Q: The target is a DUF3846 domain-containing protein from Planococcaceae.

Target sequence: MRFLLFLFSKITVPIGTKGAINMTTFLMRKEMELGWTEVEIKNEKELTRVVGERLQEYELPMGLQLIYSEQAQFDGTPETFSAAIVEDDGDSQPFFKTVLLAAVGKNKSLKPLSAEQVKWLNSHSELVQTPAGQLVMKINPFLVEEIAPVKTEAQFLARQPQDPGFELVSLPSLKEKQIYVDGNIEYIELPNGIDLGVNDEFLFISSPDTLNLCLIQKSGRTQKIFGSVYFAATNEKGETTSLSAEKMKWIQDRTELVVSGEGKLFMVFDPYEIVIKPEKGAFE

Starting minibinder: MLTRRERRRLIARRIVALARRLRGQPAEALREELERLQREEGGFDFELDDDGVIRIRFRTEAEER

Here is the predicted structure of the unmutated complex.
């Protein structure tokens, strides 16, 4: 079993903290780095200097490609192991030395990454450590987006308004949690040792575009929740912890994606099972 | 090539657009359009109630094989 480093320690911060979306942006990684580095690449000569000789591409979903050096694949050693991509048979394709992520442009040209493409990379990548101590960025295009991975350590289920379902997120610090909900955090206590983290001020500002959940309370009354939210577990001390796979299933079984007659997209969340029937209710 | 999540987002947006466009019309008009969208895009099931509320379930990877 490999050592795992947490994705949030390095990967997501560079894009959000500088806000320079208009820049030509590619993501680059060398061996032993903790995450991706933003780089500007102006032409093929510069790309060759950064990545290496005999450039090749590995096609990924979302219009993404990994640019690598075929020469580095021949010259690679365990010490230069930088990235891996999980293939459809479950094996991983290793990559050595510098690799670069880009969008696929016209005629397979390089194109800067969009915010949605970066979000996909963050949700399909993890930094892992080999037994020899190498830090490798593992990209798994086959992760299932609607539910959490089997490994749920340090993981929360989250949803932004207008999203079709939950996403798996890692929010290890208070600051990262505050960034996700865009404000100060309030917790709504739920059954089964689960807390729902929300923006504490978003409850006073309603909008069709920010509606996220309709929480069915024990009384049967609904509470509308606006803005981005996340579900977390709590321990005996009341501290926020990762969701287990069982708690993630519990949440999934009690939610339903709905479009109202007025065309508002939201999730009905029924933690007390007043409305949603567990296994037969939605489509029997 | 769209991811499963991006495809689901597209489908959800189209369902919202249908619900808004056909608001106030008989439920059968909305049902017909939802069934057409389901045939065109695949990947989801729906229920439409008498109040015009649409419940959406996206099919899993196993169900789409």
């Amino acid at each position: 079993m490999r050592f795992l480093l947490f994705l949030f320690s390095k990967i997501t911060v560079p894009i959000g903290t500088k806000g320079a979306i208009n820049m030509t942006t590619f993501l680059m990684r060398k061996e032993m780095e903790l995450g991706w580095t933003e780089v500007e690449i102006k032409n093929e000569k510069e790309l060759t200097r950064v990545v290496g000789e005999r450039l090749q591409e590995y096609e990924l979903p979302m219009g993404l490609q990994l640019i690598y050096s075929e020469q580095a694949q021949f010259d690679g050693t365990p010490e230069t192991f930088s990235a891996a991509i999980v293939e459809d048979d479950g094996d991983s394709q290793p990559f050595f030395k510098t690799v670069l992520l880009a969008a696929v442009g016209k005629n397979k040209s390089l194109k800067p990454l969009s915010a949605e493409q970066v979000k996909w990379l963050n949700s399909h990548s993890e930094l892992v450590q080999t037994p020899a101590g190498q830090l490798v960025m593992k990209i798994n295009p086959f992760l299932v987006e609607e539910i959490a991975p089997v490994k749920t350590e340090a993981q929360f289920l989250a949803r932004q308004p207008q999203d079709p379902g939950f996403e798996l997120v890692s929010l290890p610090s208070l600051k990262e949690k505050q960034i996700y909900v865009d404000g100060n955090i309030e917790y709504i206590e739920l059954p089964n040792g689960i807390d729902l983290g929300v923006n504490d001020e978003f409850l006073f500002i309603s909008s069709p575009d920010t509606l996220n959940l309709c929480l069915i309370q024990k009384s049967g009354r609904t509470q509308k929740i606006f803005g981005s939210v996340y579900f977390a577990a709590t321990n005996e001390k009341g501290e926020t912890t990762s969701l287990s796979a069982e708690k993630m299933k519990w949440i999934q079984d009690r939610t339903e994606l709905v479009v109202s007659g007025e065309g508002k997209l939201f999730m009905v969340f029924d933690p007390y099972e007043i409305v949603i029937k567990p296994e037969k209710g939605a489509f029997e | 090539m769209l991811t499963r999540r991006e495809r689901r987002r597209l489908i959800a947006r189209r369902i919202v657009a249908l619900a808004r466009r056909l608001r106030g019309q008989p439920a059968e008009a909305l049902r017909e359009e939802l069934e057409r969208l389901q045939r065109e895009e695949g990947g989801f099931d729906f229920e439409l109630d008498d109040d015009g509320v649409i419940r959406i379930r996206f099919r899993t990877e196993a169900e789409e094989r």

A: Every structure and outcome here is a computed prediction, not a laboratory measurement.

Q: Can T3L+R4K be regarded as beneficial for engaging the target?

A: No, it is predicted to be detrimental. Neither position, in the binder's opening loop and first helix, touches the target steadily before or after. The pose shifts, but the contacts offer no explanation.

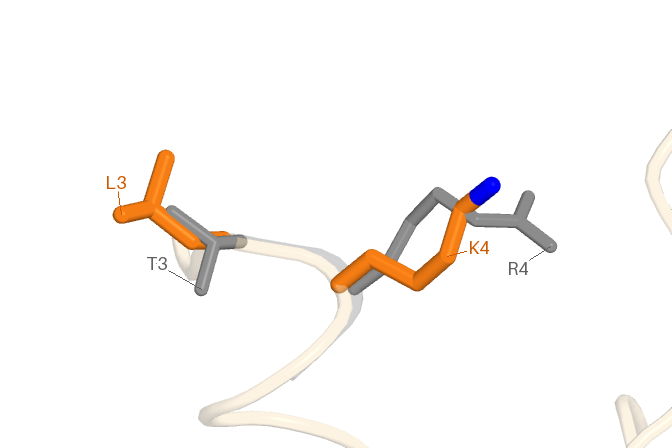
T3L+R4K with old side chains gray and new ones orange; target residues, blue in close-ups, are too distant to appear. Here and below, any dashes link polar atoms that lie close in one sampled model; only those that persist from model to model count as bonds in the text.

Q: Is I56M predicted to strengthen or weaken binding?

A: To weaken it greatly. I56, on the binder's second strand, lies against target L257, and their backbones hydrogen-bond. With methionine, no reliable pose emerges. A long, flexible side chain may support this strand pairing less well than branched isoleucine.

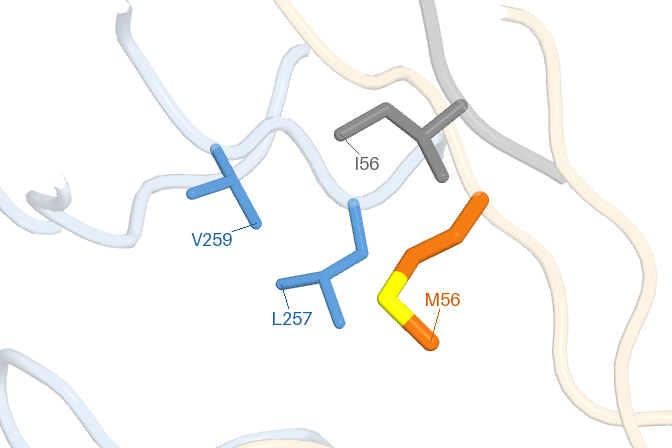
I56M beside target L257 and V259.

Q: How would you characterise the impact of R9L on the bound state?

A: It is predicted to be destabilised. R9, in the first helix, forms a salt bridge with target D163 and touches P164. Leucine reaches target P164 and G165 but cannot pair with a charge. The binder shifts and its R5 also loses D163, suggesting that this acid helps position the helix.

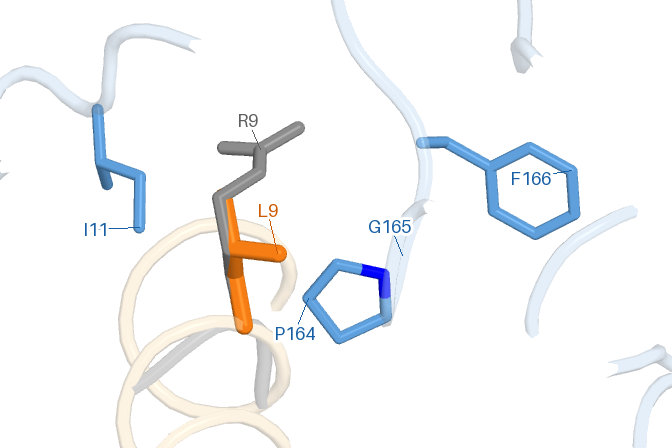
R9L near target P164, G165 and F166.

Q: Does M1R+I56V weaken or strengthen the binder's grip?

A: It weakens the predicted grip. Position 1 has no lasting contact either way. Valine retains the backbone bonding and packing with target L257, yet the pose is different. Its smaller size may matter, but the mutations cannot be judged separately.

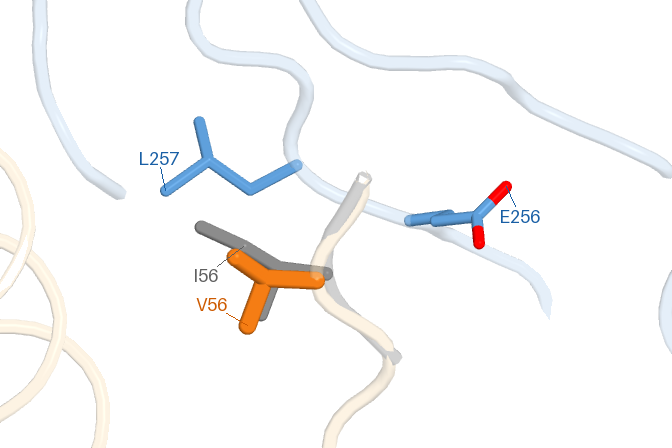
I56V beside target E256 and L257.

Q: Is I15R beneficial?

A: No, it is predicted to be highly detrimental. I15, in the first helix, rests against target V259, whereas the arginine variant has no dependable pose. A charge is probably poorly tolerated in this hydrophobic spot.

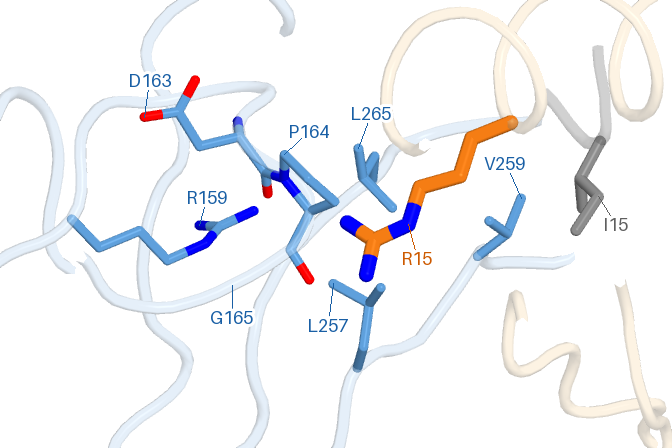
I15R overlaid on the earlier pose, near target L257, V259 and L265.

Q: Should G52E strengthen or weaken binding?

A: It is predicted to weaken it. G52, on the second strand, only grazes target V259, S260 and G261. Glutamate settles against G261, but the pose moves and binder R57 loses target F283. The acid may be unwelcome without a positive partner.

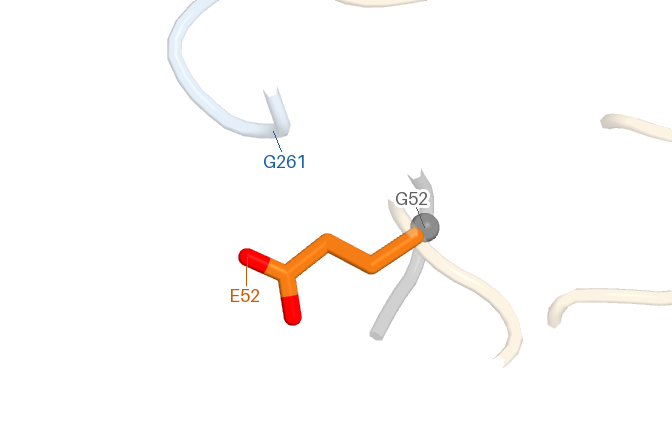
G52E beside target G261.

Q: What does G52N do to the bound state?

A: It stabilises it in the prediction, so this becomes the template, the design that further mutations build on. Asparagine skims the same target residues as glycine. In the shifted pose, binder R5 gains a salt bridge with target E167, while binder E47 and R57 leave target F283. The benefit may be indirect.

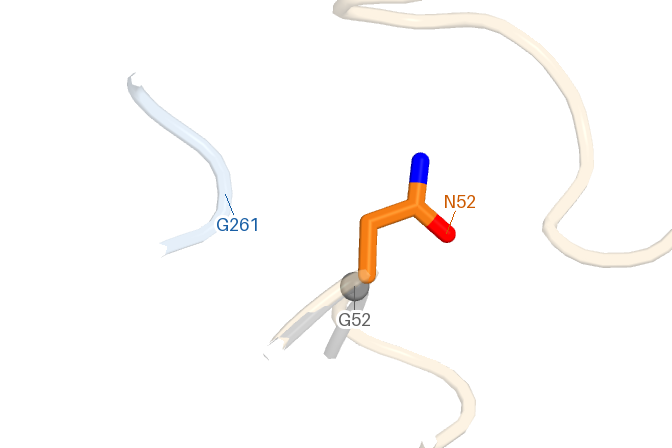
G52N beside target G261.

Q: Does A19H+R20Q loosen or tighten the grip?

A: It loosens the modelled grip. In the first helix, histidine turns alanine's faint contact into packing on target V259 and a hydrogen bond to the S260 backbone. Glutamine, however, loses arginine's bond to the target G263 backbone, and binder R5 gives up its salt bridges to target D163 and E167. Those losses may outweigh the gains.

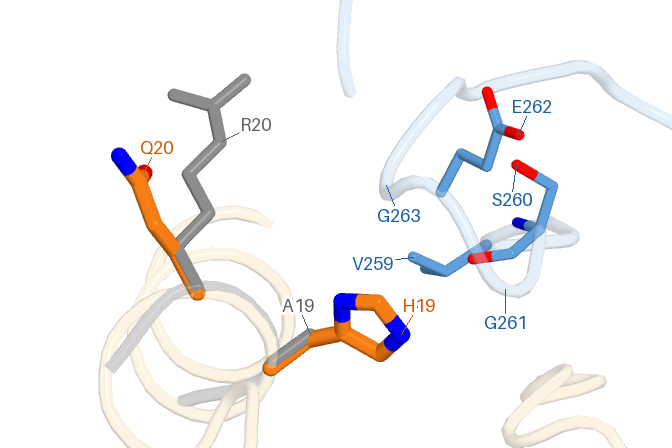
A19H+R20Q along target V259 through G263.

Q: Can R8H be considered beneficial?

A: No, it is predicted to be inconsequential. Both side chains reach from the first helix to target P164, so this contact apparently needs no arginine. Binder E47 and R57 regain target F283 without evident benefit, and the template stays.

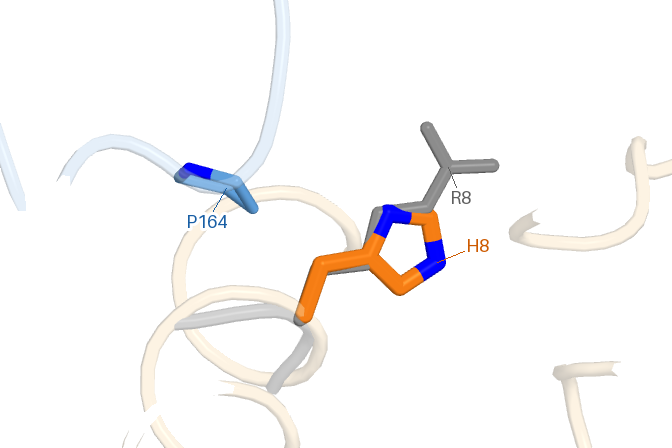
R8H against target P164.

Q: Is R8H+R57H+E61P expected to strengthen or weaken binding?

A: To strengthen it, and all three mutations enter the template. H8 retains target P164, and position 57 has no steady contact before or after. Proline in the binder's final loop meets target E31 and M32, where glutamate had no hold. Removing an acid near E31 and stiffening the loop could help, though proline's contribution is not isolated.

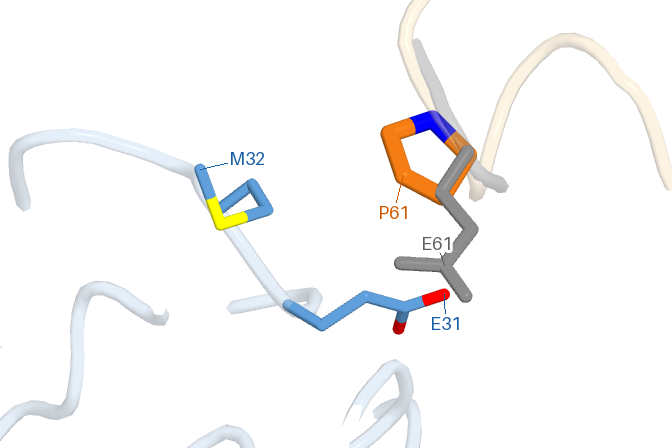
E61P beside target E31 and M32.

Q: How does E28A+R55K affect the bound state?

A: It is predicted to stabilise it, and both mutations carry forward. Position 28, in the second helix, makes no steady target contact either way. On the second strand, lysine keeps arginine's salt bridge with target E256 and also lies against that residue. This may be a better fit, but E28A could contribute too.

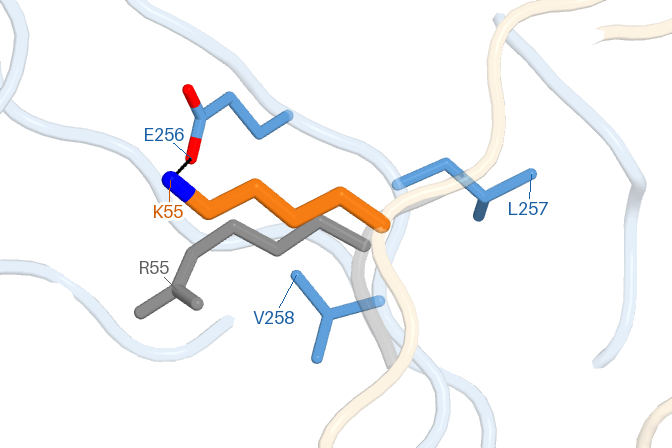
R55K beside target E256, L257 and V258.

Q: Does V16L weaken or strengthen the grip?

A: It sharply weakens the predicted grip. V16, in the first helix, sits against target V259. Leucine instead meets target G263, K264 and L265, and binder I15 also loses V259. The extra bulk seems to pry apart a snug hydrophobic cluster.

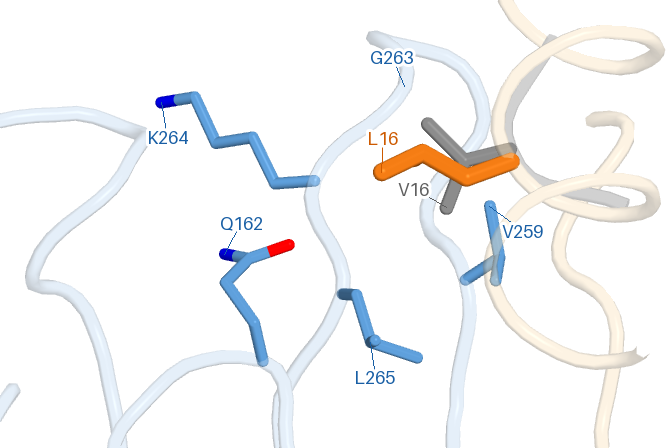
V16L near target V259, G263, K264 and L265.

Q: Is R65D beneficial for engagement?

A: No, it is predicted to be detrimental. The binder's terminal arginine forms a salt bridge with target E31 and leans on K97 despite their like charges. Aspartate holds neither, plausibly because it is short and repelled by E31.

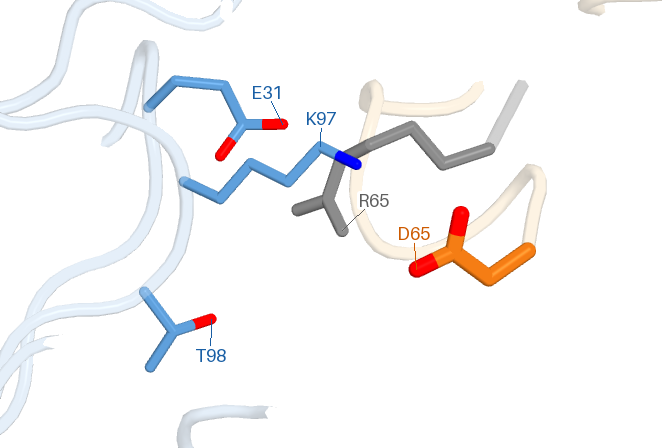
R65D near target E31, K97 and T98.

Q: Should R4F+I15W+I54L strengthen or weaken binding?

A: It is predicted to weaken it severely, leaving no trustworthy pose. In the template, R4 pairs with target E79, while I15 and the second strand's I54 both touch target V259. Lost charge pairing or crowding around V259 could be responsible.

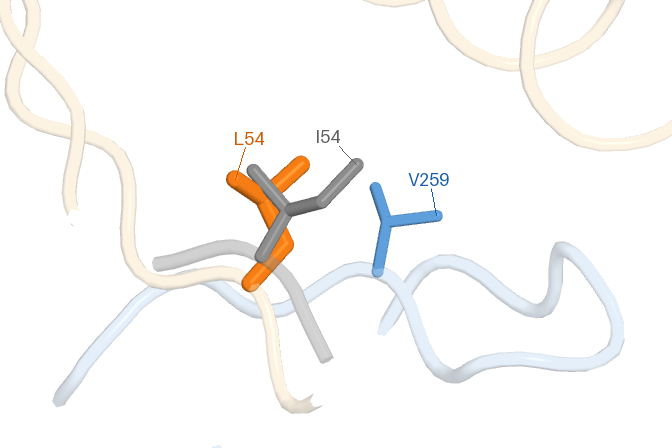
I54L overlaid on the earlier pose, beside target V259.

Q: What is the impact of I54L alone?

A: The modelled bound state is greatly destabilised, again without a reliable pose. I54 both packs against target V259 and hydrogen-bonds to it backbone to backbone. Leucine is the same size but branches farther out, so shape appears decisive. This mutation could account for the previous step's result by itself.

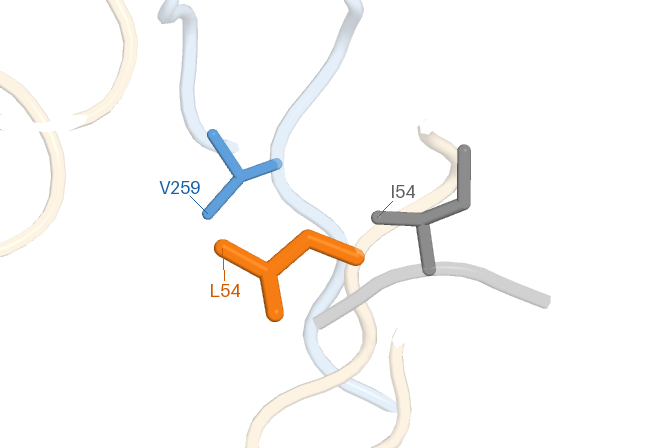
I54L beside target V259.

Q: Does R9K+K55R+R65Y loosen or tighten the grip?

A: It loosens the predicted grip considerably. K9 keeps target P164 but loses the salt bridge to D163, R55 only brushes target E256, and Y65 holds neither target E31 nor K97. Losing these charge pairs together is a likely cause, though no single mutation can be blamed.

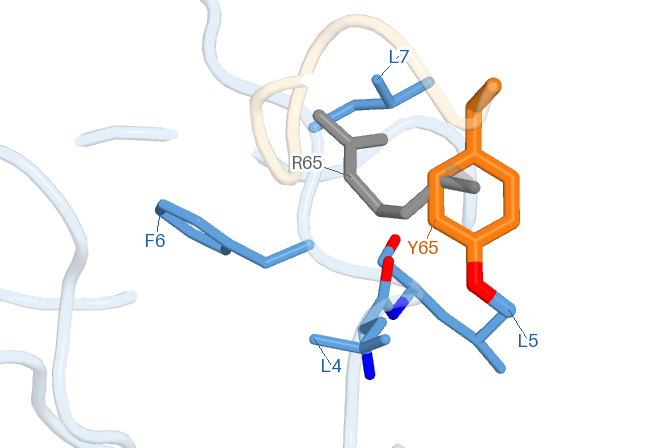
R65Y near target L4, L5, F6 and L7.

Q: Which design is best overall?

A: The one carrying R8H+E28A+G52N+R55K+R57H+E61P, predicted to bind far better than the start, with a confidently modelled interface.

Final sequence: MLTRRERHRLIARRIVALARRLRGQPAAALREELERLQREEGGFDFELDDDNVIKIHFRTPAEER

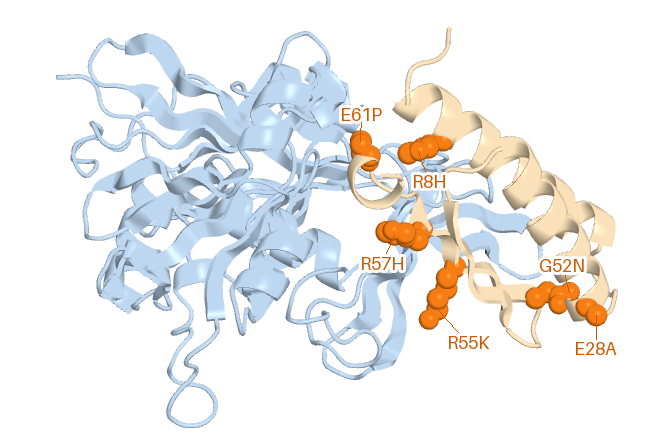
The final complex, with the target pale blue, the binder pale orange and mutated side chains as orange spheres.

Q: What does this target want from a binder?

A: The predictions favor a strand paired with target L257 and V259, with isoleucine at binder positions 54 and 56. Binder I15 and V16 complete the hydrophobic cluster around V259, and binder F58 touches target L257 and P164.

Around that core, they favor positive side chains facing the target's acids: binder R5 and R9 at D163, R4 at E79, K55 at E256 and R65 at E31. Binder R20 bonds to the target G263 backbone, and position 8 accepts histidine or arginine. Asparagine is preferred at 52, and P61 belongs to a favorable combination.

They disfavor charge at binder position 15, extra bulk at 16, glutamate at 52 and the loss of salt bridges at 9 or 65. Even seemingly conservative swaps, such as leucine at 54 or methionine at 56, carry a large predicted cost.